Designing a minibinder against a Chamaesiphon translation initiation factor

The target is a translation initiation factor from an unclassified Chamaesiphon: MYKDKSFHTLKQMNKIAYREFGDEEPDTDETAELPPNQHKLKIEASRKGKGGKTVTIISGFQVSPETLSSLTKALKNQCGSGGAMKDNTIEIQGDHRQKLLEIVTKLGYKAKLSGG

The starting binder has 86 residues in three helices: SPRIMEMLRTLRELLEAIEAVVRDAEGGARAPETMRLIRDSLELARRGVEKIARRIAREHDFGALGELDRLDRMLEDLERRFAAVQ

Computed backbone of the complex, before any changes:
Amino acid sequence: MYKDKSFHTLKQMNKIAYREFGDEEPDTDETAELPPNQHKLKIEASRKGKGGKTVTIISGFQVSPETLSSLTKALKNQCGSGGAMKDNTIEIQGDHRQKLLEIVTKLGYKAKLSGG
Amino acid sequence: SPRIMEMLRTLRELLEAIEAVVRDAEGGARAPETMRLIRDSLELARRGVEKIARRIAREHDFGALGELDRLDRMLEDLERRFAAVQ
């Protein structure tokens, strides 16, 4: 029975990672922005884009204009598409409903798909 | 954020170490201790993804989303591969 380098390496890495990820710590949020998990986002597709093309619309944000702008840039990059923000909504060119649902849910927002 | 980048590095290194042991298990090295280690490590990595995502949202460091998504996809692959060897 030989000592396995992979097994030992993983045990060692587990110790390091546990210090980073092991404790569940309550989020302390002292900002004026609504916490992500208290949002109720709606994600819908609309065919009212330029030339009848589909756009994906995310609505229900309650964040600062600066946060919305930063998030819009990141979502455009993740989808490889154009987009814009207005009136606490984000519009992304194309039908990216499932991808955007996955991203915002990962960030802690509560979101649902709705009909357009 | 230097802190988020450090957390991503830790997650990446953990996932790489998990993959090596999962590969051994796919090849037949499935001792109970090995299987428990993989399971516990995958759970820890999942907590890591969640913790990093919450910090990205809190700090508005949305430029880090791409790397986190890539690591989350790697984790999903490892979870599926582990399930297949149980």

The site has two main patches. Binder helices 1 and 2 lie along a target helix that presents F7, L10, M13, A17 and F21. The end of binder helix 2, the following loop and helix 3 cover a second patch around target T67, K106 and L107. All structures and effects on binding here are computed, so they are plausible guesses rather than measurements. Each trial alters the best design so far, called the parent sequence, and substitutions always refer to the binder.

Trial 1. Binder T10 rests against target A17, E20 and F21. What happens when T10→I removes its hydroxyl and adds hydrocarbon?

Result: The variant matches the parent sequence in silico and is set aside. Isoleucine touches the same target residues, suggesting that one branched side chain simply stands in for another.

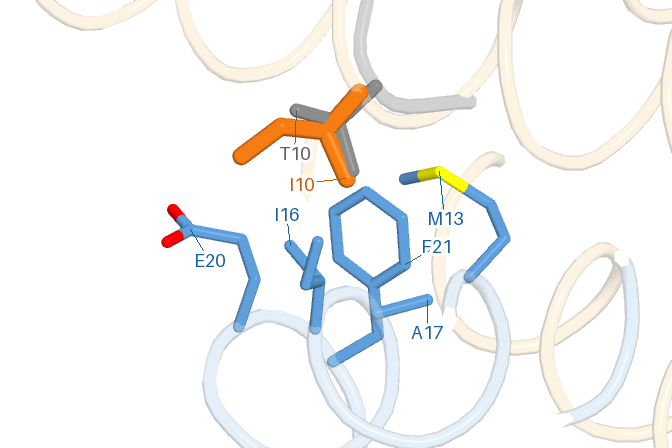
T10→I is shown with the old side chain in gray, the new one in orange, and target M13, I16, A17, E20 and F21 in blue. These views use one predicted model apiece and draw its polar contacts as dashes; only those that persist from model to model count as bonds in the text.

Trial 2. In helix 3, binder L65 leans on target L107. How does the polar substitution L65→N fare?

Result: Binding is about as likely as before, by the model, and leucine stays. Asparagine finds no steady partner, and binder A53 and I56 lose their contacts with the same patch. The contacts do not explain why these losses are tolerated.

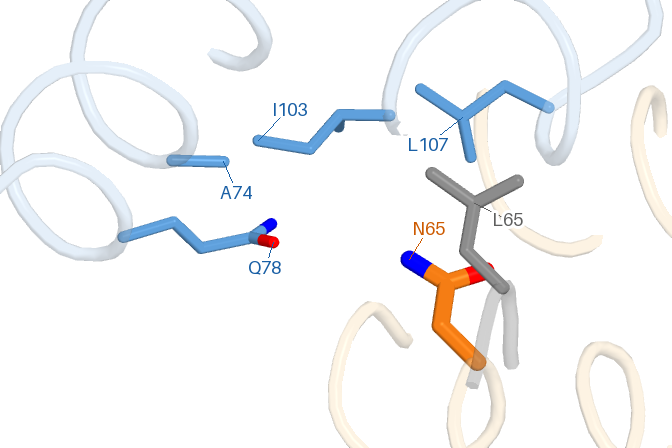
L65→N is shown with target A74, Q78, I103 and L107.

Trial 3. What does T10→R do, placing a positive charge where threonine meets target A17, F21 and the acidic E20?

Result: The predicted stability of the complex is about unchanged, and the substitution is dropped. Arginine lies against target I16, A17 and F21 without a salt bridge to E20, so it appears to contribute mainly its hydrocarbon stem.

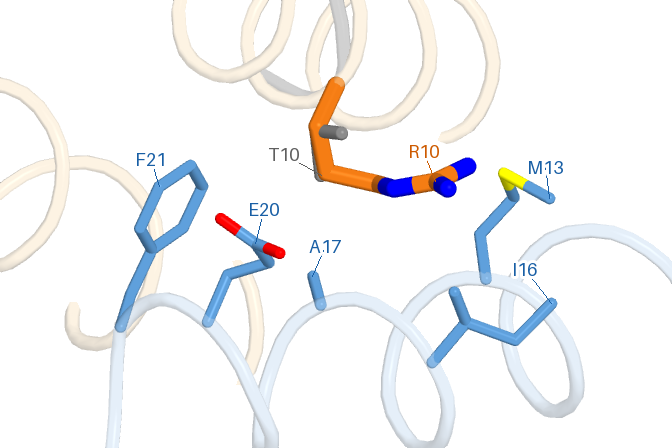
T10→R is shown with target M13, I16, A17, E20 and F21.

Trial 4. Binder V21 touches target S6 and L10, while binder E33 and T34 touch target F7. What comes of adding hydrophobic surface through V21→L, E33→M and T34→M?

Result: The variant performs on a par with the parent sequence in silico and is not kept. All three new side chains meet target F7, and salt bridges join binder D24 to target K3 and binder R73 to target E102. Extra contacts evidently need not improve a prediction.

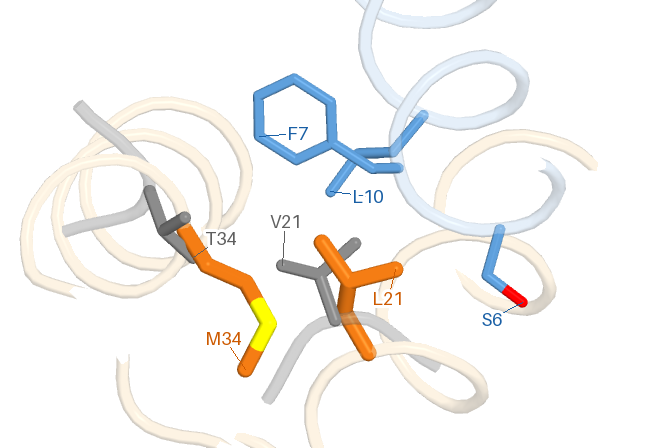
V21→L and T34→M are shown with target S6, F7 and L10.

Trial 5. Binder R47 hydrogen-bonds to the backbone of target G22, and binder I56 and L65 both contact target L107. What follows from R47→M, I56→T and L65→I?

Result: The model finds binding about equally likely, so the parent sequence stands. Methionine settles against target F21 and G22, threonine still touches L107, and isoleucine reaches Q78, I103 and L107. The added packing may offset the lost hydrogen bond.

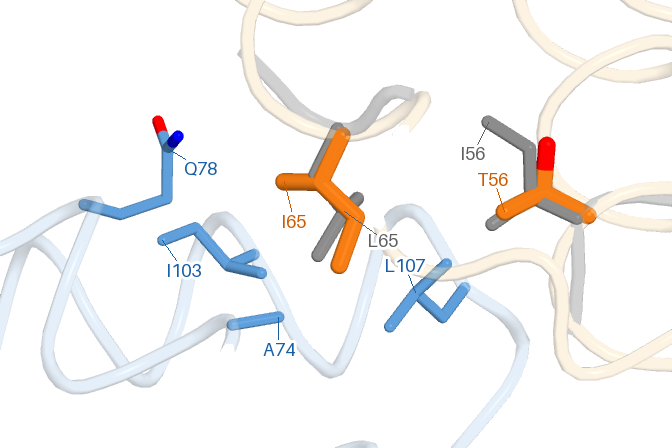
L65→I and I56→T are shown with target A74, Q78, I103 and L107.

Trial 6. Binder D24 sits near the similarly charged target D4, and binder E33 lies against target F7. What is the effect of D24→E with E33→V?

Result: The pair is predicted to leave stability much as it is, and neither is retained. The longer glutamate hydrogen-bonds to target S6 but remains near D4, so any repulsion probably persists. Valine maintains the contact with target F7, while binder T34 loses its own.

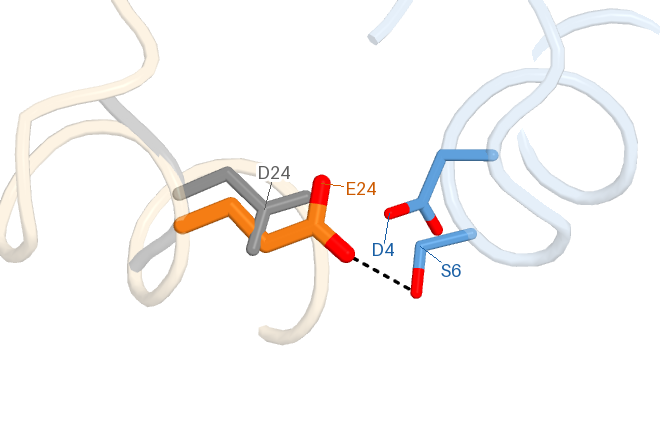
D24→E is shown with target D4 and S6.

Trial 7. Binder A20 only grazes target S6, binder T34 contacts target F7, and binder G48 hardly reaches target F21. How do A20→N, T34→D and G48→V perform together?

Result: The variant outperforms in silico and becomes the parent sequence. Valine now rests on target F21, aspartate stays against F7, and asparagine still only grazes S6. Binder V21 and I38 also gain contact with target F7, though helix 1 loses some packing elsewhere. Filling the space beside an aromatic ring is a plausible benefit, but no single substitution can be credited.

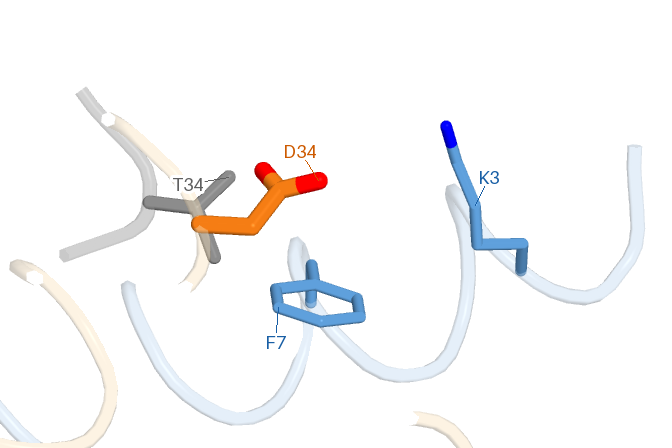
T34→D is shown with target K3 and F7.

Trial 8. Binder N20 skims target S6, and binder F62 nestles among target T67, S70, L71 and L107. Binder D72 forms a salt bridge with target K106, close to the acidic E102. What do N20→A, F62→D and D72→T bring?

Result: They are predicted to destabilize the complex greatly and are discarded. The binder shifts, with its new aspartate touching target Q78 and its threonine holding no steady contact. Losing both the aromatic packing and the salt bridge is a likely cause, though their shares cannot be separated.

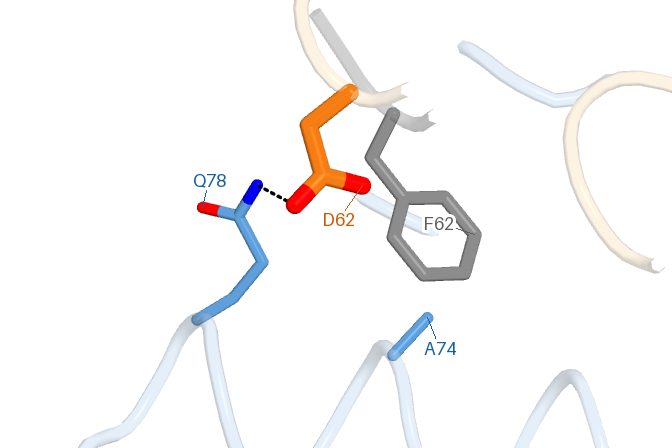
F62→D is shown with target A74 and Q78, the old binder superimposed on the new pose.

Trial 9. Near the end of helix 2, binder A57 touches target L107. What happens when A57→G removes its methyl group?

Result: This design is more likely to bind, by the model, and is carried forward. Glycine makes only faint contact with target P36 and L107, but binder H60 now packs against target E33, and binder L65 and D69 reach target Q78. A smaller, more flexible residue may let the loop and helix 3 settle closer.

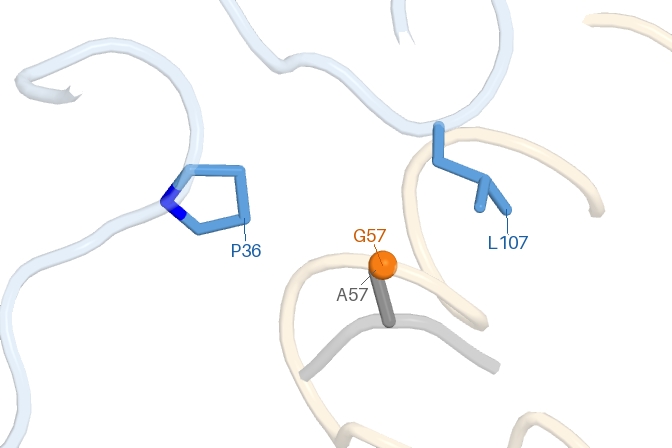
A57→G is shown with target P36 and L107.

Trial 10. Binder V48 contacts target F21, binder I56 contacts target L107, and binder H60 hydrogen-bonds to target E33 and T67. Where do V48→Y, I56→V and H60→D lead?

Result: The variant underperforms by a wide margin in silico and is rejected. Aspartate keeps the bond to target T67 but puts a negative charge beside E33. Tyrosine touches target E20 and F21 as binder M7 and T10 lose that ring, while valine still meets target L107. Repulsion and crowding could both contribute.

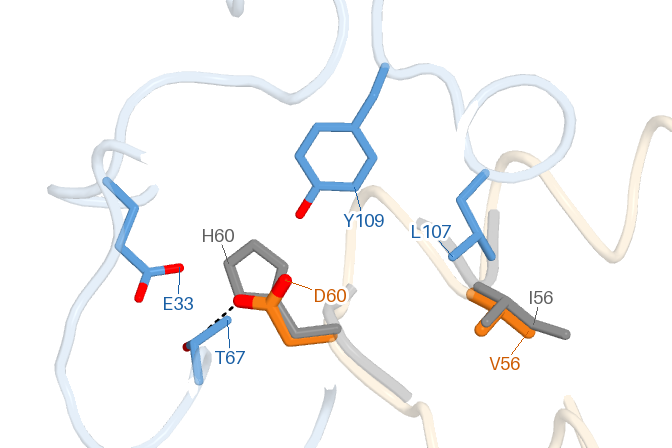
H60→D and I56→V are shown with target E33, T67, L107 and Y109.

Trial 11. Binder G57 lies just within reach of target P36 and L107. How does G57→N, which adds an amide side chain, compare?

Result: Binding is less likely, by the model, so glycine remains. Asparagine hydrogen-bonds to target Y109 and the backbone of L107, yet binder I56, H60 and D69 lose packing on target L107, E33 and Q78, respectively. Since glycine also beats alanine, a side chain here may prop the neighbouring surfaces apart.

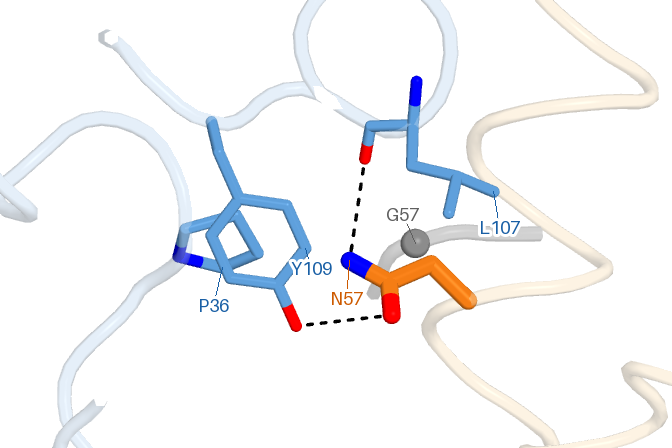
G57→N is shown with target P36, L107 and Y109.

Trial 12. Binder T10 touches target A17, E20 and F21, now with a hydrogen bond to E20, and binder I56 touches target L107. What do the aromatic substitutions T10→W and I56→F do?

Result: The pair is predicted to destabilize the complex severely and is not adopted. Tryptophan lies on target M13, I16 and F21, and binder E13 loses its contact with target M13. Phenylalanine keeps target L107, but binder H60 loses its hydrogen bond to target T67, and binder F62 its packing there. Either ring, or both, may be too bulky.

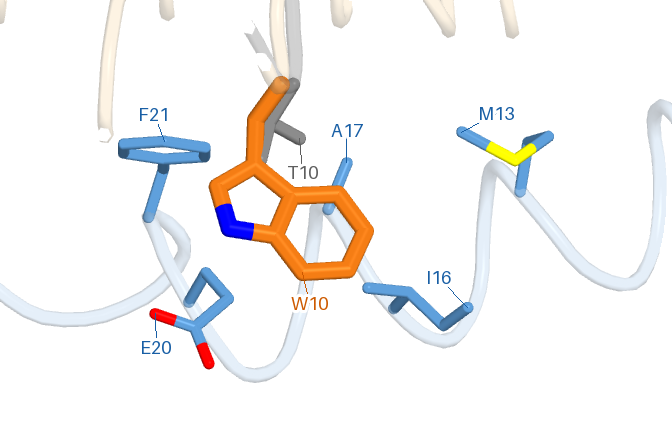
T10→W is shown with target M13, I16, A17, E20 and F21.

Trial 13. In helix 1, binder L14 rests on target M13. What difference does L14→F make?

Result: The two designs are about level in silico, and leucine is retained. The ring spans target L10, M13, N14 and A17, while binder T10 loses target A17. It may partly be taking over surface that a neighbour already covers.

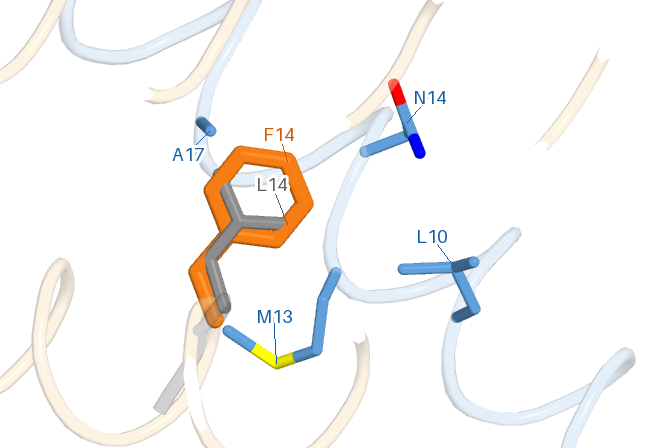
L14→F is shown with target L10, M13, N14 and A17.

Trial 14. Binder T10 contacts target A17, E20 and F21, and binder D72 pairs with target K106. How does T10→I fare alongside D72→E?

Result: Together they are predicted to stabilize the complex, and both enter the parent sequence. Isoleucine gives up the hydrogen bond to target E20 and lies against I16, E20 and F21, while glutamate preserves the salt bridge. T10→I alone is neutral in trial 1, so the gain could come from glutamate's longer reach, from the combination, or from isoleucine fitting the altered parent sequence better.

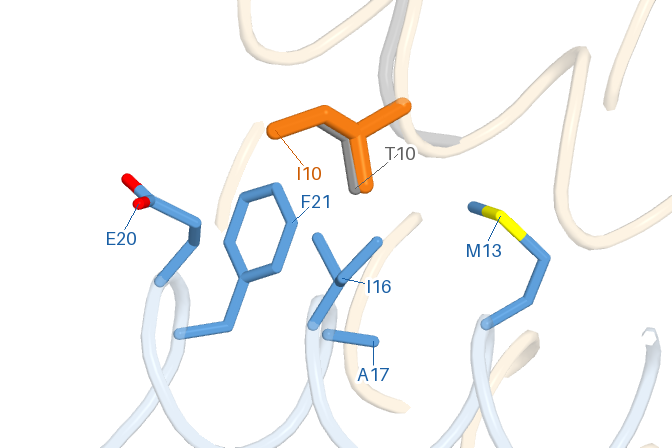
T10→I is shown with target M13, I16, A17, E20 and F21.

Trial 15. Binder D24 brushes target F7, and binder H60 both packs against and hydrogen-bonds to target E33 and T67. What follows from D24→V and H60→Y?

Result: The variant underperforms in silico and is dropped. Valine contacts target K3 and F7, but binder R30 and I38 lose their hold on that ring. Tyrosine touches target E33 and T67 without either hydrogen bond. Both disturbances are plausible causes.

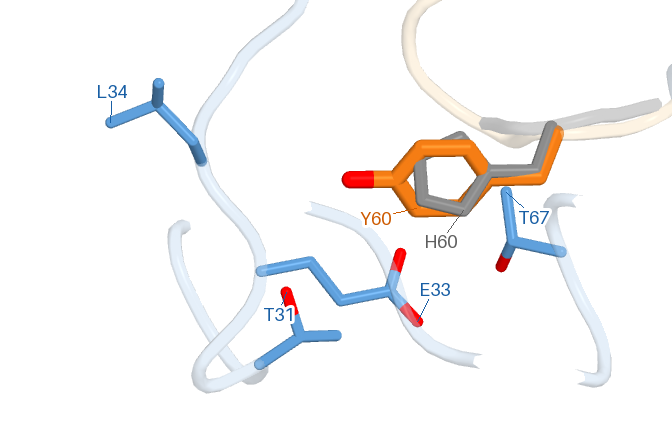
H60→Y is shown with target T31, E33, L34 and T67.

Trial 16. Binder E13 lies against target M13. What happens when E13→M removes its charge?

Result: Binding is about as likely as before, by the model, and glutamate stays. The new methionine makes the same contact, suggesting that glutamate's hydrocarbon portion already serves this spot.

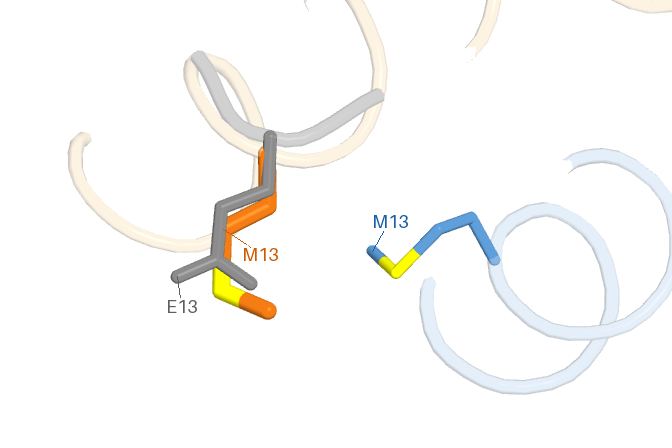
E13→M is shown with target M13.

The best design overall comes from trial 14 and carries T10→I, A20→N, T34→D, G48→V, A57→G and D72→E. It far outperforms the starting binder in silico, and its interface is predicted with confidence.

Its sequence is: SPRIMEMLRILRELLEAIENVVRDAEGGARAPEDMRLIRDSLELARRVVEKIARRIGREHDFGALGELDRLERMLEDLERRFAAVQ

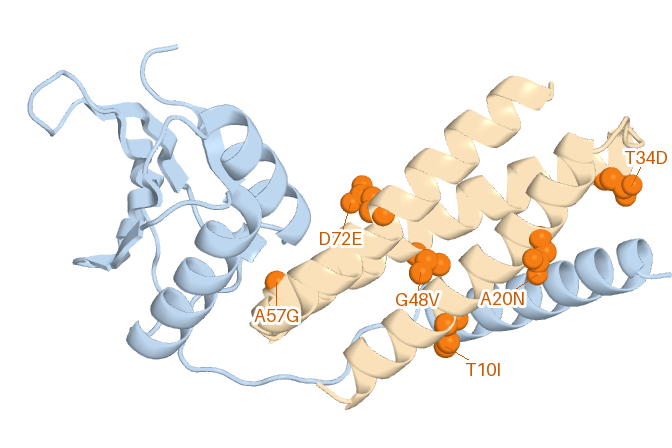
The final complex is shown with the target in pale blue, the binder in pale orange, and side chains that differ from the start as orange spheres.

Along the target helix from F7 to F21, the predictions favor a mostly hydrophobic face of moderately sized side chains. Binder M7, I10 and V48 surround target F21, binder V21, L37 and I38 gather around target F7, and binder L14, A17 and L44 cover the stretch between. Polar partners complete this patch, with binder R3 pairing with target E20 and binder S41 hydrogen-bonding to target N14.

At the second patch, the predictions favor hydrophobic binder residues at 56, 62 and 65 around target L107, although 56 and 65 tolerate polar replacements. They also favor glycine at binder 57, histidine at 60 to bond with target E33 and T67, and an acidic residue at binder 72 facing target K106. Of these preferences, only glycine is supported by single substitutions.

The changes to avoid in the binder are a side chain at 57 and, less certainly because they come in combinations, large rings at 10, 48 and 56, aspartate or tyrosine at 60, valine at 24, aspartate at 62, and loss of the charge at 72. A new contact is best judged together with what its neighbours gain or lose.